The binder covers a surface of the Aeromonas transglycosylase SLT domain-containing protein that combines an exposed strand edge, a patch of aromatic and aliphatic side chains, and several charged residues.

Target sequence: MKVSFAAILLFMAFQLQAKNYIQIPPEFFKVSGEKNVPADLLFAITLAESKLKTNKGRVLPWPWTVNHRGTPLRFSTRKEMYDYCQGLVNKGDRLFDVGFAQVNWRWHSERFESLWDATEPLTNLRGAASYLRERYDVTGNWWVAVGEYHNPGDINLARNYSNTVRKIWHGISADLEPKKGN

Starting minibinder, 73 residues: MKSIIILEVYPGDGIFEVEVDGKYVFFYLKRDDGSLMLTAIKYSDDDDDTTDEDIKEKAEEAKEAIKKYLKEQ

Here is the predicted structure of the unmutated complex.
């Protein structure tokens, strides 16, 4: 009896189809419940805003992330990130996105007790979730709200951002265990 | 196979990339109050038999391993 080339290729193909999954961390479900926003959408936004690829090639949201006037910056520590942003504020420059969900300081500083508090990952996420909820309350559509989260003043930029988050969201949804309560 | 591999993503008080049993990867952030917050969870499941409780148990094992790692520093 002989093993055919087709049987060998099928066996090798079966061995190459590894199944890899992502689970949303529990703190995202906590903030989702507090702010009444979808946890998977909130996670997709944080990943879109602050992703980092590790030396092992794995991707995660990175809490010590800044975007200053289009220039992306990453820091090793919360303190380093804070000192950079506070330096900008001391010079009268508040136009930067800070932290886990890239909350813009010029427009959202009043959501926080201080800049230091806004750099705390869970506090940052809560502020972002509140803003996302407000956009949904106005628009009635989560994907329009996601676009407005990034850019409420330019429909093309908002749409492009929403499409980026939707692609990430689709990847998360496809890799999750069976979903509950959409 | 039982294993836990801890990597600091950057040296110091940053984020830990923890591989458990060659199957799970947990990213933990050490917050200023010393608590450990999960920021990402990934796992492989070729047999489709992994449960949410399995993941939760391994996440706690990873957290305890990080606590021991930090005490040794």
């Amino acid at each position: 009896m002989k093993v055919s080339f087709a049987a060998i290729l099928l066996f090798m193909a079966f061995q190459l189809q590894a199944k890899n999954y992502i689970q949303i961390p529990p703190e995202f479900f906590k903030v989702s419940g507090e702010k009444n926003v979808p946890a998977d959408l909130l996670f997709a936004i944080t990943l879109a805003e602050s992703k980092l690829k590790t030396n092992k090639g794995r991707v995660l949201p990175w809490p010590w992330t800044v975007n200053h006037r289009g220039t992306p910056l990453r820091f090793s520590t919360r303190k380093e990130m804070y000192d950079y942003c506070q330096g900008l504020v001391n010079k009268g420059d508040r136009l930067f996105d800070v932290g886990f969900a890239q909350v813009n300081w010029r427009w959202h500083s009043e959501r926080f007790e201080s800049l230091w508090d806004a750099t705390e990952p869970l506090t940052n996420l809560r502020g972002a979730a509140s803003y996302l909820r407000e956009r949904y309350d106005v628009t009635g559509n989560w994907w329009v709200a996601v676009g407005e989260y990034h850019n409420p003043g330019d429909i093309n930029l908002a749409r492009n951002y929403s499409n980026t988050v939707r692609k990430i969201w689709h990847g998360i949804s496809a890799d999750l265990e069976p979903k509950k309560g959409n | 196979m039982k294993s836990i591999i801890i990597l600091e993503v950057y040296p110091g008080d940053g984020i830990f990339e923890v591989e458990v049993d060659g199957k799970y990867v947990f990213f933990y952030l050490k917050r200023d109050d010393g608590s450990l917050m999960l920021t990402a969870i990934k796992y492989s499941d070729d047999d489709d038999d992994t449960t949410d409780e399995d993941i939760k148990e391994k996440a706690e094992e990873a957290k305890e391993a990080i606590k021991k790692y930090l005490k040794e520093q």

The binder's fourth strand and the following loop pair with the backbone of target K19, Y21 and Q23. Its sheet lies against target L60, W62, P63, W64 and F100, and two glutamates form salt bridges with target R58. All structures and outcomes described here are computational predictions, and binding has not been measured. Each variant is compared with the parent sequence, the best design up to that point. Residues belong to the binder unless assigned to the target.

The first variant, E19W, replaces a second-strand glutamate that forms a salt bridge with target R58. It is computed to be strongly unfavorable. Tryptophan rests against the arginine but cannot balance its charge, and E17 loses contact with target T54 and K56. The missing ion pair is a likely cause.

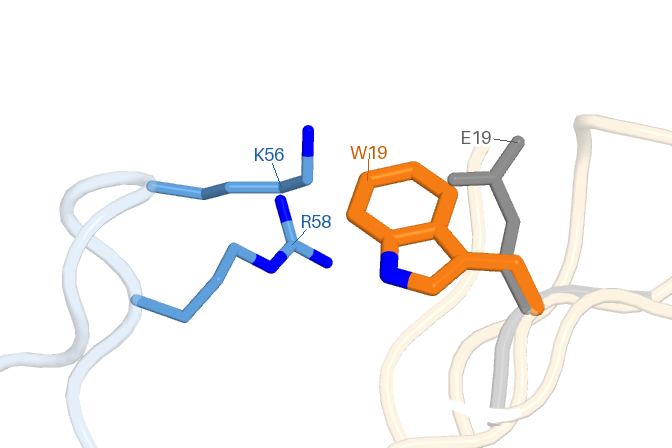
E19W beside target K56 and R58, with the old side chain in gray, the new one in orange and target residues in blue. Throughout, dashed lines are the polar contacts of just the one model drawn; the text follows the consensus of the predictions, so the two can differ.

In the helix, I55M alters a residue lying against target Q23. The computed effect is very unfavorable. Methionine only grazes that glutamine, suggesting that branched isoleucine fills the space better than a flexible chain.

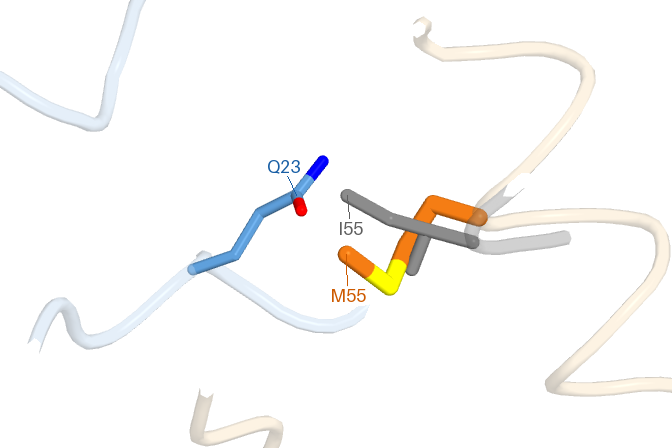
I55M with target Q23.

V9L+D45W changes two loop residues: V9 touches target W62, while D45 contacts target Y21 and pairs with the backbone of target K19. Together they are computed to be highly unfavorable. Those contacts survive, and L9 and W45 add packing with target T54 and K19, respectively. E17 loses its hydrogen bond to target T54, which may contribute, but the cost cannot be assigned to either substitution.

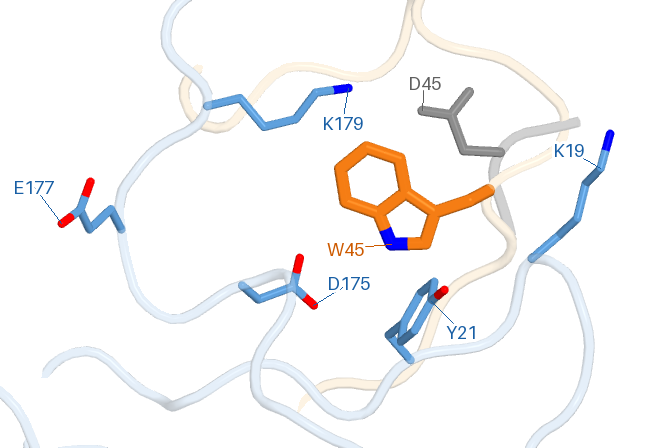
D45W near target K19 and Y21.

On the fourth strand, K42Q replaces a lysine that hydrogen-bonds to the backbone of target V59. This substitution is computed to be favorable and enters the parent sequence. Glutamine keeps the bond and also settles against target R58, plausibly because a neutral donor approaches arginine more easily than a positive one.

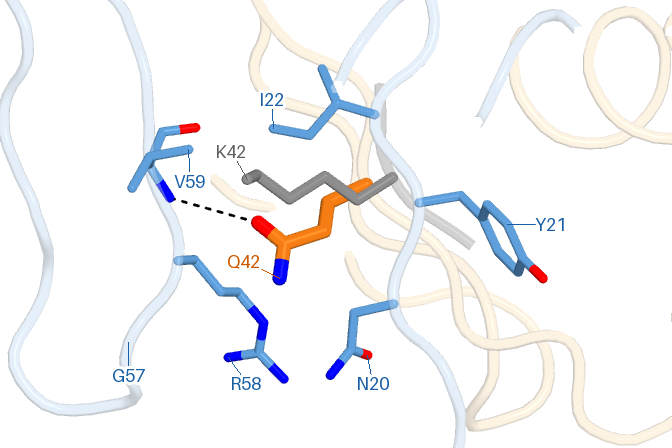
K42Q among target I22, R58 and V59.

T39P+Q42E alters that glutamine along with T39, which contacts target F100 from the same strand. The pair is computed to be strongly unfavorable. P39 retains the aromatic contact, while E42 gains a salt bridge with target R58 but loses the bond to target V59. Glutamate's side chain cannot donate that bond, and proline may strain the strand; either could explain the result.

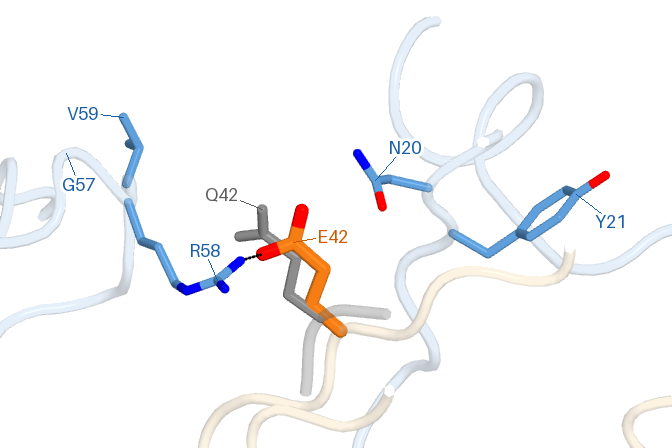
Q42E near target R58 and V59.

In V25W+Y43I, the third-strand valine being replaced touches target R58, and the fourth-strand tyrosine meets target Y21 through both packing and backbone pairing. A large unfavorable effect is computed. W25 still touches the arginine. I43 keeps the backbone bond but packs against target Q23, which loses its hydrogen bond with D52. Loss of the tyrosine pair or added bulk at position 25 may be responsible.

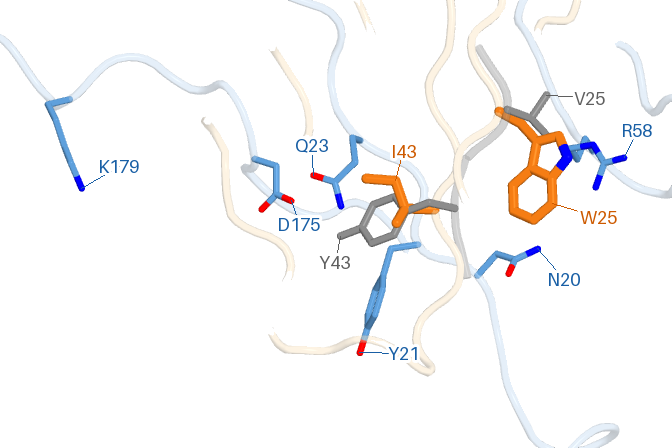
V25W+Y43I with target Y21, Q23 and R58.

T50W changes a loop residue with no persistent target contact. It is computed to be very unfavorable. Tryptophan makes no lasting contact either, but target Q23 exchanges D52 and I55 for Y43 as its partner, suggesting an indirect disturbance of the helix contacts.

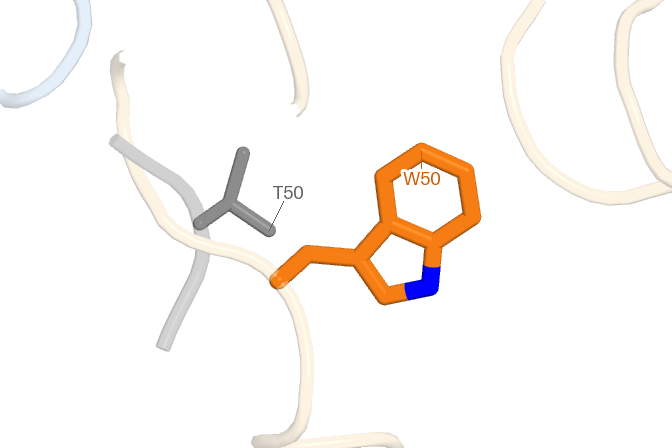
T50W, with no target residue near enough to be drawn.

M37Y replaces a fourth-strand methionine nestled against target E27, F100 and L122. The computed outcome is highly unfavorable. Tyrosine touches the same residues, so the contacts leave this unexplained, although a rigid ring may fit less well.

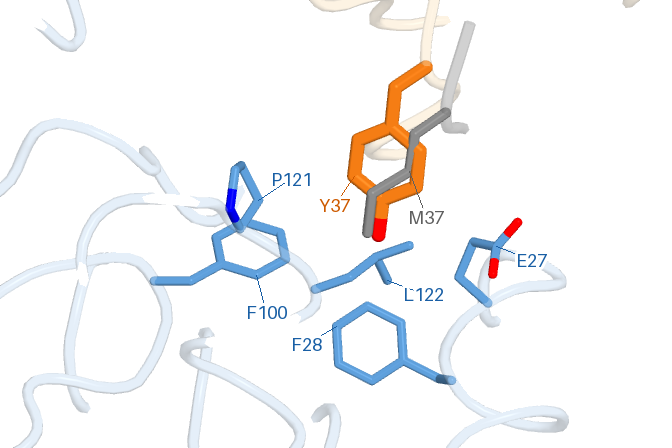
M37Y among target E27, F100 and L122.

E17D+M37Q makes that same position polar and shortens a second-strand glutamate paired with target R58. The combination is computed to be strongly unfavorable. The binder cannot be placed reliably in the predicted complex, so no new contacts can be interpreted.

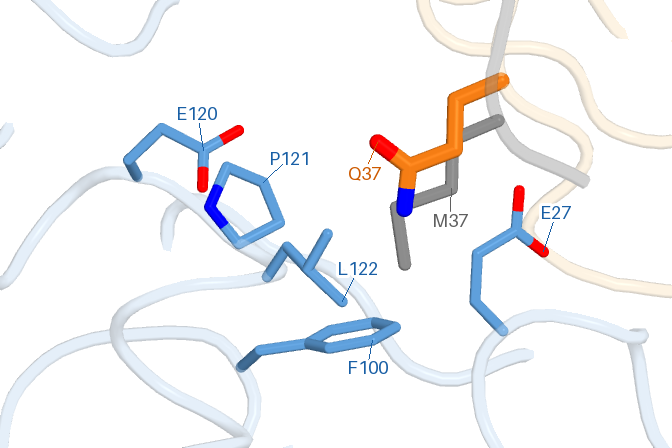
M37Q with target E27, F100 and L122.

V25M+T50D alters the valine beside target R58 and the loop threonine that lacks a stable target partner. This variant, too, is computed to be very unfavorable. M25 still meets the arginine and D50 remains unengaged, but E17 loses its salt bridge. The longer methionine might disturb that pairing, although its effect is not isolated.

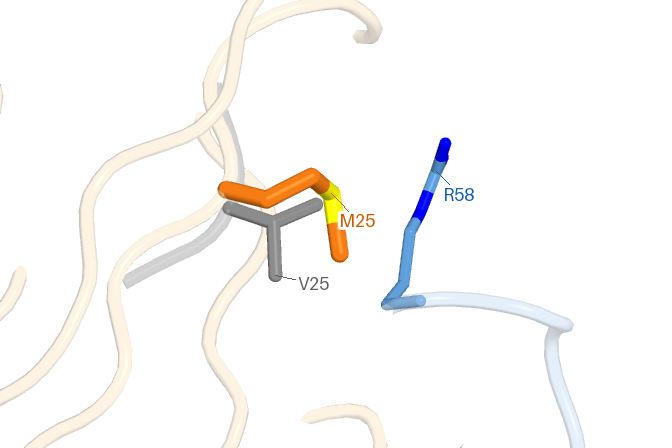
V25M beside target R58.

E17F+S44E replaces an acidic partner of target R58 and a fourth-strand serine that brushes target K19 and N20. The result is computed to be highly unfavorable. The binder shifts, with F17 against target L60 and E44 against target A18, while F27 parts from target R58. The lost salt bridge and altered seating probably outweigh the new packing.

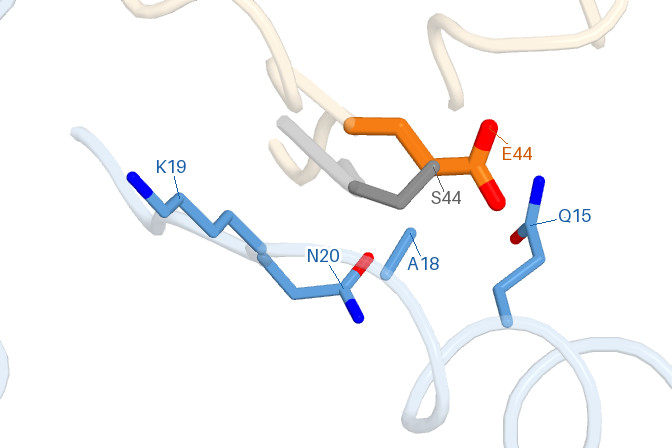
S44E near target A18, K19 and N20.

D48N neutralizes a loop aspartate that hydrogen-bonds to target Y21. Its computed effect is roughly neutral, and the parent sequence is retained. Asparagine only skims target Y21 and K179, suggesting that the original bond contributes little.

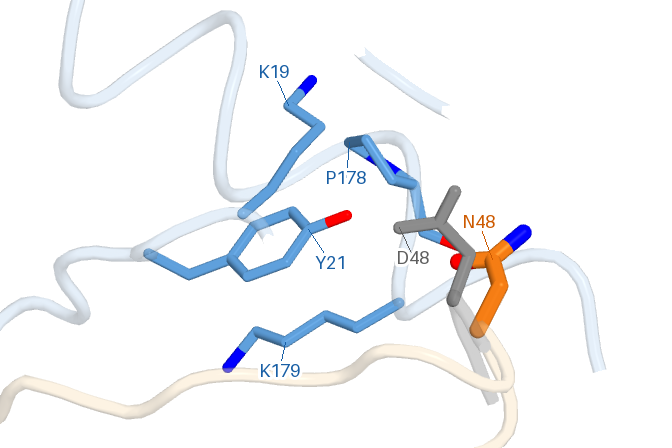
D48N with target K19, Y21 and K179.

F27S+T51D changes a third-strand phenylalanine spanning target T54, R58 and L60, plus a loop threonine without lasting target contact. It is computed to be strongly unfavorable. S27 reaches only target L60, and D51 finds no partner. Removal of the ring's broad packing surface is the likelier cause, though neither substitution is tested alone.

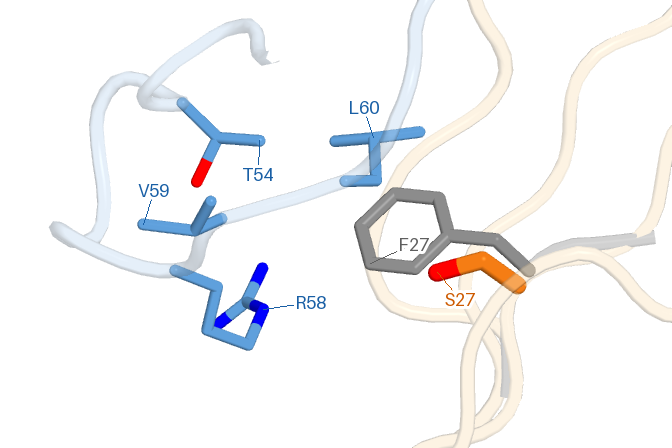
F27S facing target T54, R58 and L60.

D13S+T39I replaces a loop aspartate that has no consistent target contact and the threonine beside target F100. The pair is computed to be favorable, and both join K42Q in the parent sequence. S13 lies against target W62 and makes a backbone hydrogen bond with target W64, which I15 now also touches. I39 spans target P63 and F100. A small uncharged loop residue and a nonpolar, strand-favoring side chain plausibly suit this hydrophobic patch, but their separate contributions are unknown.

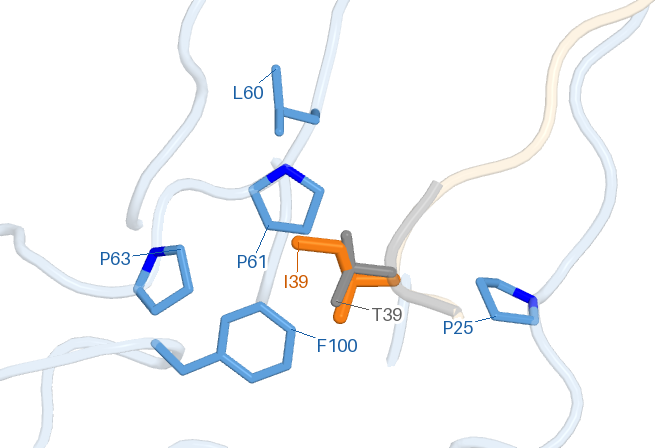
T39I among target L60, P63 and F100.

D48M replaces an aspartate that, in this parent sequence, forms a salt bridge with target K19 and a hydrogen bond with target Y21. Essentially no change is computed, and the substitution is not carried forward. Methionine keeps only a glancing contact with target Y21, again suggesting that these polar interactions are dispensable.

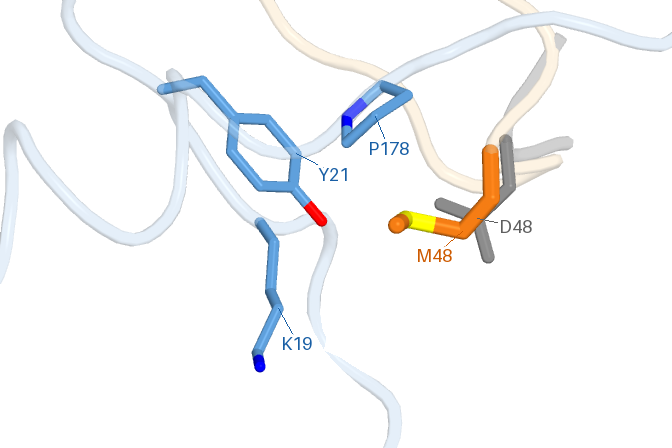
D48M near target K19 and Y21.

E17R+E19N changes both glutamates paired with target R58. It is computed to be unfavorable. R17 brings a positive charge close to the target arginine and N19 disengages, so repulsion probably takes the place of attraction.

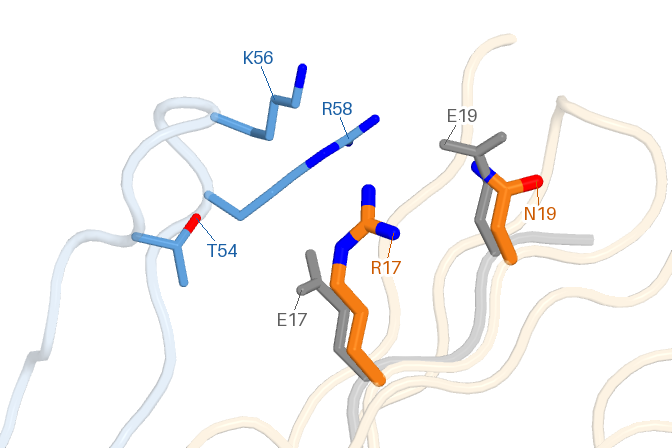
E17R+E19N with target T54, K56 and R58.

I15N+D52N alters a second-strand isoleucine covering target W62, P63 and W64, and the helix aspartate hydrogen-bonded to target Q23. An unfavorable effect is computed. N52 preserves its bond, whereas N15 touches only target W62 and S13 loses its contacts. This pattern points to reduced nonpolar packing at position 15, without excluding a role for D52N.

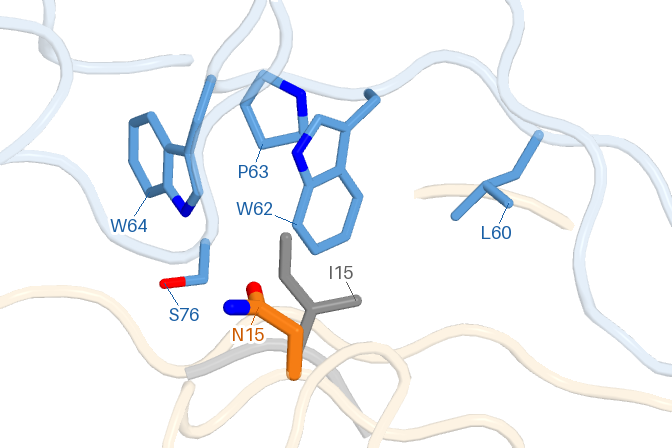
I15N beside target W62, P63 and W64.

The best design overall carries D13S+T39I+K42Q. Relative to the start, it is computed to be strongly favorable, and its interface is predicted with confidence.

Final sequence: MKSIIILEVYPGSGIFEVEVDGKYVFFYLKRDDGSLMLIAIQYSDDDDDTTDEDIKEKAEEAKEAIKKYLKEQ

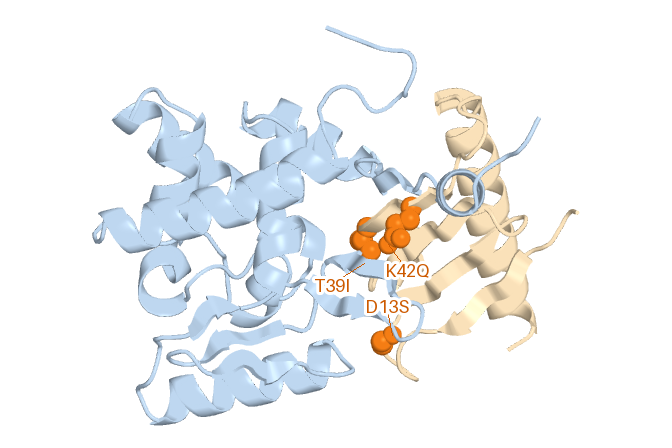
The final complex, with the target in pale blue, the binder in pale orange and the side chains of D13S+T39I+K42Q as orange spheres.

For this target, the predictions favor a binder that pairs its backbone with the target's strand edge through positions 41, 43 and 45, with Y43 against target Y21 and I55 against target Q23. Over the hydrophobic surface, they favor nonpolar side chains such as I15, F27 and M37, together with the combination of small, uncharged S13 and branched I39. Around target R58, the preferred arrangement is glutamate at 17 and 19, compact valine at 25 and a neutral hydrogen-bond donor at 42. Position 48 tolerates both uncharged replacements tried.

The predictions argue against removing acidic partners of target R58, placing positive charge beside it, or making the packing residues polar, although much of this evidence comes from paired substitutions. They also disfavor methionine at 55 and the large aromatic residues tried at 19, 37 and 50, even where the position makes no steady contact with the target.